Improving an antibody Fv against a HesB/IscA family protein

The target was a HesB/IscA family protein, or possibly one domain of it, from an unclassified Rhodoblastus. Its binding site spanned one face of a helix, the neighbouring strands and several loops. All structures and outcomes here are a model's predictions, and none was verified by experiment.

Target sequence: MSELVAEQVVATERALKRVAEVLRDEAPGSFLRISVNGGGCSGFQYAFDIVPAAEEGDIILGDSESRLALDPVSLDYIKGAQIDFVDDLMGSSFRIENPNATASCGCGTSFAV

Starting Fv: VH: EVQLVESGGGLVQPGGSLRLSCAASGFTISERTVHWVRQAPGKGLEWVASIDPSDGSTSYADSVKGRFTISADTSKNTAYLQMNSLRAEDTAVYYCAREGAFNKMYWGQGTLVTVSS VL: DIQMTQSPSSLSASVGDRVTITCRASQSINGNVAWYQQKPGKAPKLLIYSDILRRSGVPSRFSGSRSGTDFTLTISSLQPEDFATYYCQQNDDNRLTFGQGTKVEIK

The predicted pose of the binder on its target:
């Protein structure tokens, strides 16, 4: 089950490397957890939470060092997306390439469907 | 768990001197940059000084340059702020803070310095 | 030196309101902005670091975002414990720069 869902959302090697770097100073077993919430300029907003453990049922996108989890309730909003990490003129940021988004703003942290 | 405990605050007359201490636990003082940040009564947060104990490099705010000296003693796992030629405007709560990756800062509880006649 | 211009300096709001606080950096920075909550007599409490990462234990109503040199803290539904002063902070030049603060008061 979780492997079929993981095929529908992927994290790039750059994103996983950044996740590991962020978690280096966190308590052992901590995760970076991504979810989609209502709000933001276009109706939906990605949330990036540092949590002491993944929640039951979370979709695991990383490994033992790159502990990245996705909220399963959010899947319909993010299915088919690629989670990346980029450096550009705007600075260093996670970037979510989301095929479900019809518009985005806030450097991609908010979107509409 | 990272902890920082400031001490050495008190009442001092203008022109006087005071040395603040920041005792660190849960990390080695040479691992990360340590900052001093102050807050005058009813005012915002103001950065004062920084030290990277690994190479000894320091930086200071213009308002304190030449009067304050930040240092660290790795054998005691403690950072210091030597404050000389104190002025009334130096009255503040002084916090030490340890820089973490990606600007994750760890703060002490602060020590009050009052510069008054 | 990098300046962080924070607005507004104060605001009045009711429980349940959406609150938005903005900091503008005077030049491009590497996206290492932090947001703090401070209550009287207490040290600043870190809410958000690296522009968007919510610290463990911080309620989901707090969120950070960035657009160019504009950084935003949003409280989606204000709670009684959220009445406090908020600061942004950057560390891109081995110095710390704080915004002047935003006092959020009960209406």
């Amino acid at each position: 089950m979780s492997e079929l869902v993981a095929e529908q959302v992927v994290a790039t090697e750059r994103a996983l490397k950044r996740v590991a770097e962020v978690l280096r100073d966190e308590a052992p077993g901590s995760f970076l957890r991504i979810s989609v919430n209502g709000g933001g300029c276009s109706g939906f907003q990605y949330a990036f939470d540092i949590v002491p453990a993944a929640e039951e049922g979370d979709i695991i996108l990383g490994d033992s060092e790159s502990r990245l989890a996705l909220d399963p309730v959010s899947l319909d909003y993010i299915k088919g997306a690629q989670i990346d990490f980029v450096d550009d003129l705007m600075g260093s940021s996670f970037r979510i390439e989301n095929p479900n988004a019809t518009a985005s703003c806030g450097c991609g942290t908010s979107f509409a469907v | 768990e990272v902890q920082l405990v400031e001490s050495g605050g008190g009442l001092v007359q203008p022109g006087g001197s005071l040395r603040l201490s920041c005792a660190a636990s849960g990390f080695t003082i040479s691992e990360r940059t340590v900052h001093w940040v102050r807050q005058a009564p009813g005012k915002g947060l103001e950065w004062v000084a920084s030290i990277d104990p690994s190479d000894g490099s320091t930086s200071y705010a213009d308002s304190v340059k030449g009067r304050f000296t930040i240092s660290a003693d790795t054998s005691k796992n403690t950072a210091y702020l030597q404050m000389n030629s104190l002025r009334a405007e130096d009255t503040a709560v002084y916090y030490c803070a340890r820089e973490g990756a990606f600007n994750k800062m760890y703060w002490g509880q602060g020590t009050l310095v009052t510069v008054s006649s | 030196d990098i300046q962080m211009t924070q607005s507004p300096s104060s605001l009045s709001a009711s429980v349940g309101d959406r609150v938005t606080i903005t900091c503008r950096a005077s030049q491009s920075i590497n996206g290492n902005v932090a947001w703090y909550q401070q209550k009287p007599g207490k040290a600043p409490k870190l809410l958000i670091y690296s522009d968007i990462l919510r610290r463990s234990g911080v309620p989901s109503r707090f969120s950070g975002s960035r657009s160019g040199t504009d950084f935003t803290l949003t409280i989606s539904s204000l709670q009684p414990e959220d009445f406090a002063t908020y600061y942004c902070q950057q560390n891109d030049d081995n110095r710390l720069t704080f915004g002047q603060g935003t006092k959020v008061e009960i209406k």

Binder residues carry the prefix H: (heavy chain) or L: (light chain), and unprefixed residues belong to the target. Numbering is sequential along each chain. The starting design, with CDR-H3 against the helix and CDR-L2 along a strand, served as the first lead.

The first trial combined H:R32K, H:G100Q, H:A101D and L:I52L. H:Arg32 had formed a salt bridge with Asp25 while lying near the like-charged Arg24. H:Gly100 and H:Ala101 had grazed Asp25, and L:Ile52 had packed against Phe48. In the model, these mutations seemed unfavorable to binding, and they were dropped. The lysine lost the bridge but stayed near Arg24. The glutamine hydrogen-bonded to Asp25, the aspartate paired with Arg24 and the leucine still met Phe48, so the contacts gave no clear explanation.

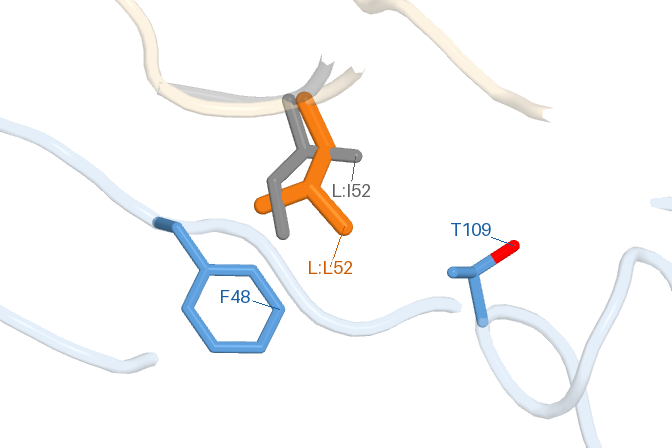
L:I52L beside Phe48 and Thr109, with the old side chain gray, the new one orange and target residues blue. These views use one predicted model apiece and draw its polar contacts as dashes; the text goes by what most predictions agree on, which may be fewer bonds.

Next, H:A101S replaced the CDR-H3 alanine that brushed Asp25. Per the model, it probably left recognition of the target intact, and the current lead stood. Serine hydrogen-bonded to Asp25 through both backbone and side chain. At an exposed site, such bonds may merely replace bonds to water.

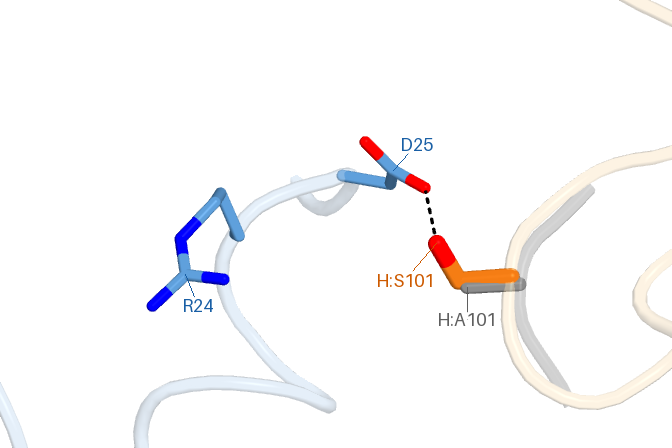
H:A101S with Arg24 and Asp25.

H:N103G changed a CDR-H3 residue that had no steady target contact. The variant looked like a better binder in the prediction and became the current lead. Glycine made no contact either, but L:Tyr49 now packed against Val22. Removing the side chain may have let the loop and its neighbours settle more closely onto the helix.

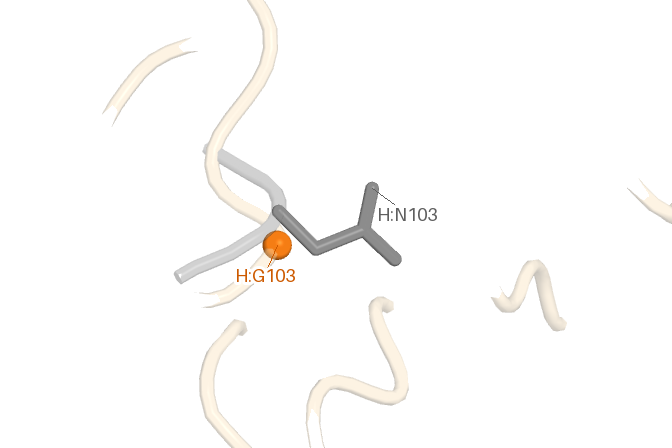
A close-up of H:N103G, with no target residue near enough to be drawn.

L:R54M altered a CDR-L2 arginine that had packed and formed a salt bridge with Asp49, while its backbone bonded to those of Phe48 and Ile50. Here, predicted binding got far worse, and the arginine was kept. Methionine retained only the Phe48 bond, and contacts with Val22, Asp25 and Ser92 disappeared elsewhere. Although long and flexible, methionine has no charge, which suggested that the salt bridge helped hold the loop along the strand.

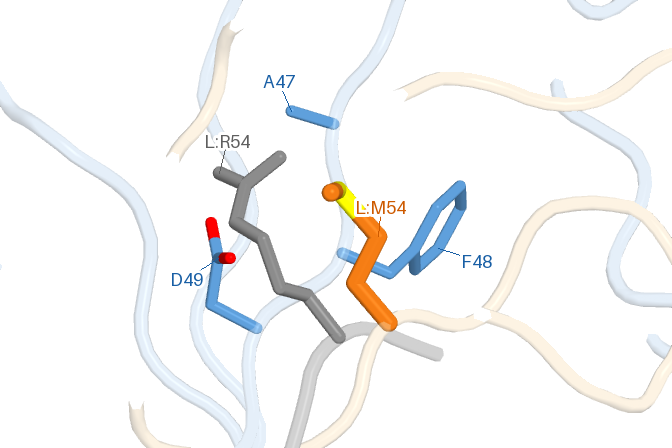
L:R54M with Ala47, Phe48 and Asp49.

The following trial joined H:R32L, H:K104R, L:R54T and L:S56Y. H:Arg32 had sat near Arg24, H:Lys104 had paired with Glu26, L:Arg54 had gripped the strand at Asp49, and L:Ser56 had packed and backbone-bonded with Ile50. With these in place, the binder was predicted to underperform the current lead badly and was discarded. The model could not place it reliably, so no new contacts could be read. Losing L:Arg54 was a plausible contributor, given the previous trial.

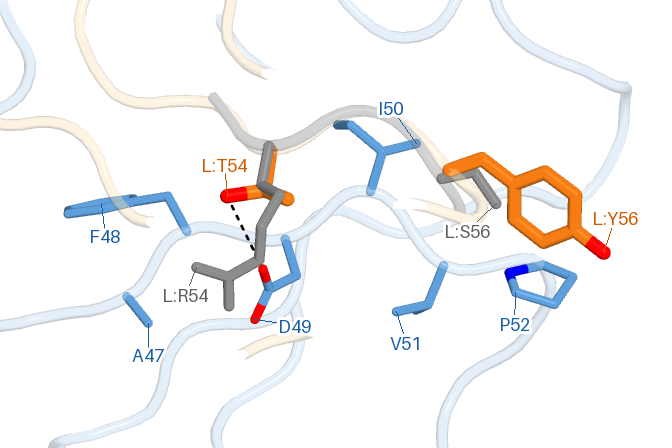
L:R54T and L:S56Y beside the target stretch from Ala47 to Pro52.

H:R98V, H:F102E, H:Y106R and L:I29P came next. H:Arg98 had formed a salt bridge with Asp25, whose backbone accepted a hydrogen bond from H:Tyr106. H:Phe102 had lain across Arg18, Glu21 and Val22, and L:Ile29 had skimmed Met90 and Gly91. For this set, the model expected binding to fall steeply, and none was retained. The Fv adopted a different pose, with the glutamate at Ser93, Phe94 and Cys107 and the new arginine on Met90. Removing an aromatic ring and both links to Asp25 probably cost CDR-H3 its hold on the helix.

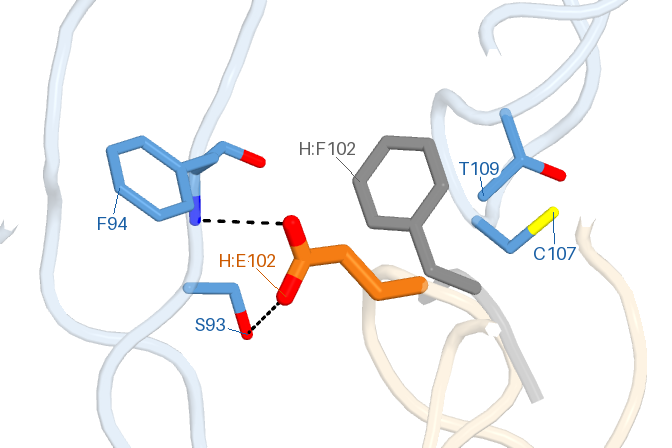
H:F102E with Ser93, Phe94, Cys107 and Thr109, the old binder laid onto the new pose.

Another trial grouped H:R98K, L:S28N, L:S50D and L:R55G. Apart from the H:Arg98 bridge to Asp25, the old contacts were faint: L:Ser28 with Leu89 and Met90, L:Ser50 with Arg18, and L:Arg55 with Ile50. The combination seemed favorable to predicted binding and became the current lead. The aspartate formed a salt bridge with Arg18, while the other three touched the target only lightly. Matching the helix's positive charge was a likely benefit, though no variant isolated it.

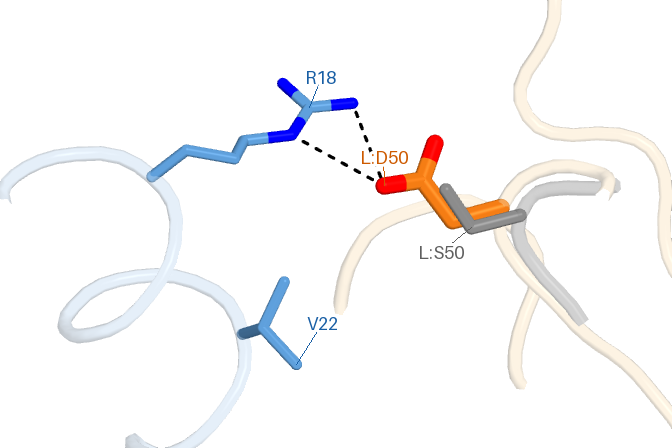
L:S50D with Arg18 and Val22.

H:Y106W, L:I29F, L:Y49E and L:L53H were then tested together. H:Tyr106 had bonded to the Asp25 backbone, and L:Ile29 had brushed Met90 and Gly91. L:Tyr49 had packed against Val22 and Ile50 and hydrogen-bonded to Glu26, while L:Leu53 had rested on Val22 and Phe48. Per the model, the set probably impaired recognition severely, so it was rejected. Tryptophan only packed on Asp25, phenylalanine made no steady contact, and histidine lay among Leu32, Phe48 and Phe94. The glutamate faced Glu26, so charge repulsion and lost packing on Val22 may both have hurt.

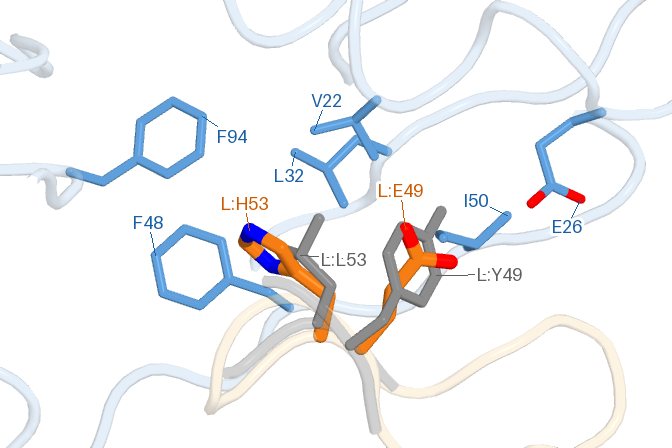
L:L53H and L:Y49E with Val22, Glu26, Leu32, Phe48, Ile50 and Phe94.

The next trial used H:K98R, L:I29T, L:Y49W and L:L53Y. H:Lys98 had barely reached Asp25, and the three light-chain residues had the contacts just described. In the model, this variant looked like a far worse binder than the current lead and was set aside. Arginine restored the Asp25 bridge, but the pose shifted. Tryptophan lacked the bond to Glu26, tyrosine met Phe48 and Phe94 but not Val22, and H:Lys104 lost its salt bridge. The larger rings may have crowded the hydrophobic patch between helix and strands.

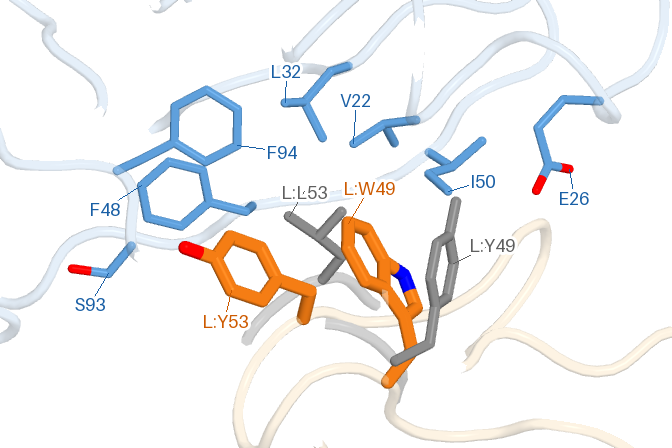
L:L53Y and L:Y49W with Val22, Glu26, Leu32, Phe48, Ile50 and Phe94.

H:R32Y, H:K98R, H:A101S and L:L53I followed. H:Arg32 had paired with Asp25 close to Arg24, H:Lys98 had grazed Asp25, H:Ala101 had bonded to it through the backbone, and L:Leu53 had packed on Val22 and Phe48. This time predicted binding got better, and all four entered the current lead. H:Arg98 bridged to Asp25, serine kept the backbone bond, and H:Lys104 gained a bond to the Asp25 backbone. Tyrosine made no steady contact, while isoleucine nestled against Val22, Leu32 and Ile50. Less repulsion from Arg24 and a snugger aliphatic fit may have helped, but their shares could not be separated.

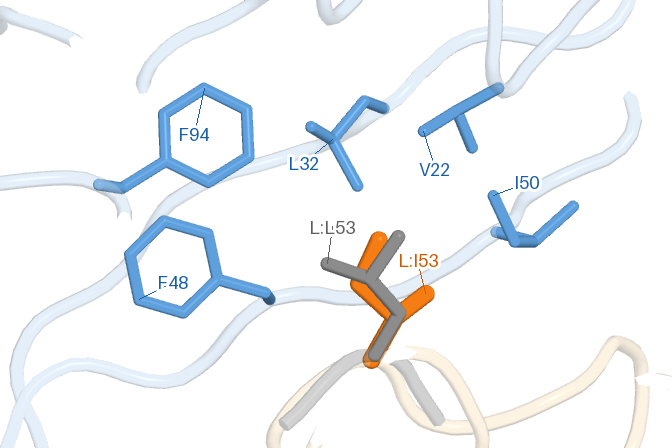
L:L53I with Val22, Leu32, Phe48, Ile50 and Phe94.

A further trial combined H:G100L, L:I29F, L:D50S and L:D51L. L:Asp50 had paired with Arg18. The others had made only glancing contact: H:Gly100 with Asp25, L:Ile29 with Met90 and Gly91, and L:Asp51 with Ser92. With these mutations, the binder was expected to underperform the current lead by a wide margin and was dropped. The Arg18 bridge vanished, and H:Leu100 pressed against Asp25, which lost its links to H:Arg98, H:Lys104 and H:Tyr106. The leucine may have displaced these polar partners.

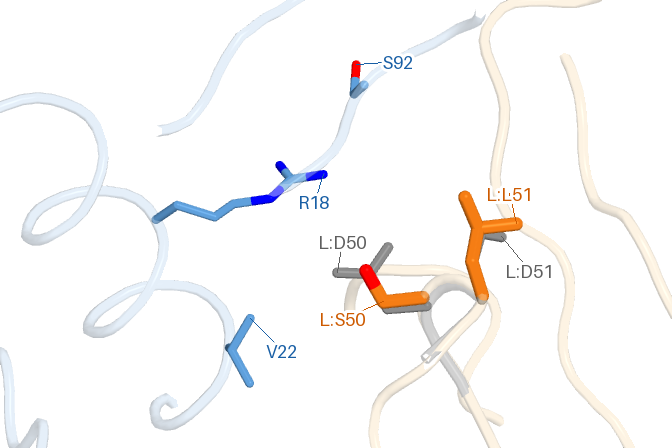
L:D50S and L:D51L with Arg18, Val22 and Ser92.

Then came H:S101F, H:Y106W, L:N32E and L:D50Y. H:Ser101 and H:Tyr106 had hydrogen-bonded to Asp25, L:Asn32 had brushed Arg18, and L:Asp50 had paired with it. For these, the model expected binding to fall sharply, and the current lead remained. Phenylalanine packed on Glu21 and Arg24, and tyrosine reached Phe85 and Ser92 through Phe94. However, tryptophan made no hydrogen bond, the glutamate did not replace the Arg18 bridge, and L:Asn30 lost bonds to Ser92. The extra packing apparently could not repay those polar losses.

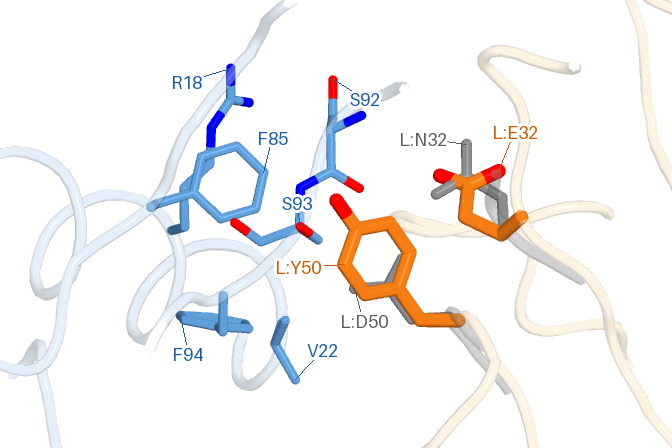
L:D50Y and L:N32E with Arg18, Val22, Phe85, Ser92, Ser93 and Phe94.

L:G55A added a methyl group to a residue that skimmed Ile50. It seemed inconsequential for predicted binding and was not adopted. Alanine touched Ile50 just as lightly, suggesting room to spare, although L:Arg66 lost a backbone bond to Cys107.

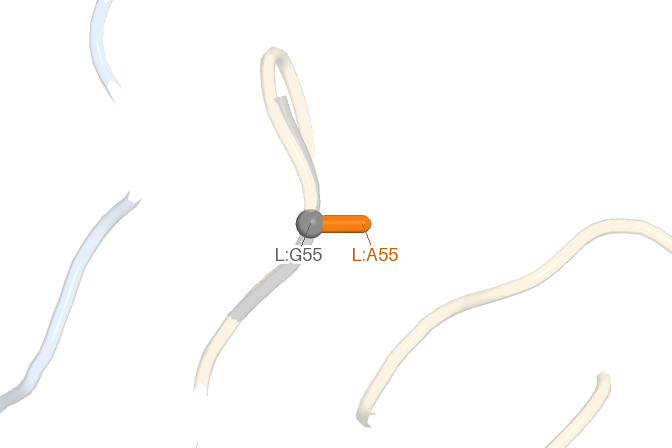
A close-up of L:G55A, with no target residue near enough to be drawn.

L:N28P replaced an asparagine that packed against Met90. Per the model, it probably left recognition intact, and the asparagine stayed. Proline made no steady contact and the Cys107 bond was again absent, so both interactions appeared dispensable.

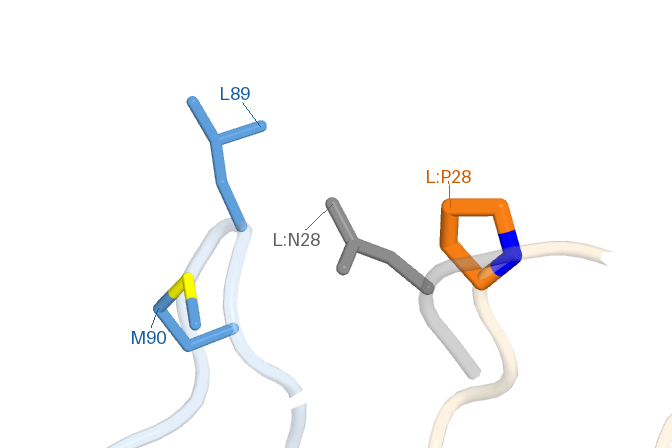
L:N28P with Leu89 and Met90.

H:P53V, L:N28S, L:N30S and L:N32D were tried together. H:Pro53 had no steady contact, L:Asn28 had packed on Met90, L:Asn30 had hydrogen-bonded to Ser92 through backbone and side chain, and L:Asn32 had grazed Arg18. The variant looked like a worse binder in the prediction and was not kept. The aspartate gained a salt bridge with Arg18, but L:Ser30 scarcely reached Ser92. Since the Met90 contact had seemed dispensable, the lost Ser92 bonds were a likelier cause.

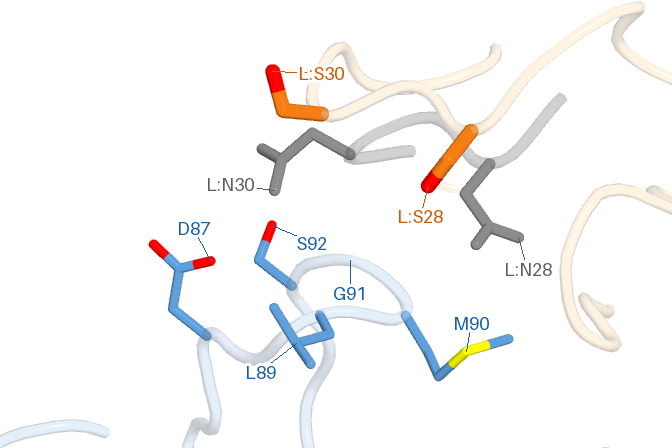
L:N30S and L:N28S with Asp87, Leu89, Met90, Gly91 and Ser92.

The best design overall carried H:R32Y, H:A101S, H:N103G, L:S28N, L:S50D, L:L53I and L:R55G, with H:Arg98 restored. It was predicted to bind far better than the starting Fv, through a confidently modelled interface.

Final Fv: VH: EVQLVESGGGLVQPGGSLRLSCAASGFTISEYTVHWVRQAPGKGLEWVASIDPSDGSTSYADSVKGRFTISADTSKNTAYLQMNSLRAEDTAVYYCAREGSFGKMYWGQGTLVTVSS VL: DIQMTQSPSSLSASVGDRVTITCRASQNINGNVAWYQQKPGKAPKLLIYDDIIRGSGVPSRFSGSRSGTDFTLTISSLQPEDFATYYCQQNDDNRLTFGQGTKVEIK

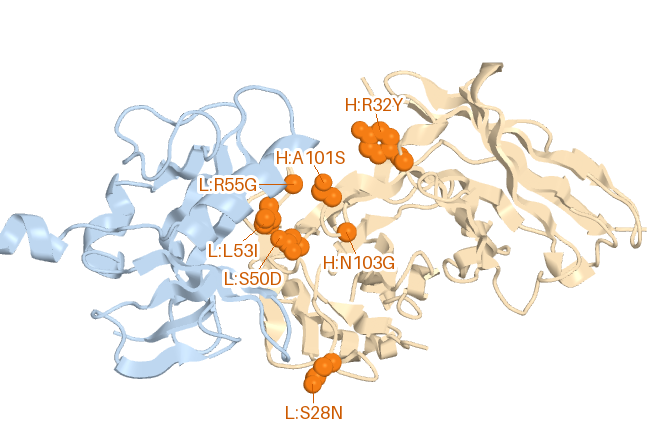
The whole final complex, with the target pale blue, the binder pale orange and side chains that differ from the start as orange spheres.

For this target, the predictions favored complementary charges around a hydrophobic centre: L:Arg54 against Asp49, L:Asp50 against Arg18, H:Lys104 against Glu26, and H:Arg98 against Asp25, supported by hydrogen bonds from H:Tyr106. In the centre, they favored aromatic H:Phe102 and L:Tyr49 on Val22, with aliphatic L:Ile52 and L:Ile53 on the adjoining strands. They also favored glycine at H:103 and asparagine at L:30 for bonding to Ser92. Only the preferences at L:54 and H:103 rested on single mutations, so the rest were less certain. The predictions argued against removing the L:54 charge, placing an acid beside Glu26, putting rings at L:53 or adding bulk around Asp25.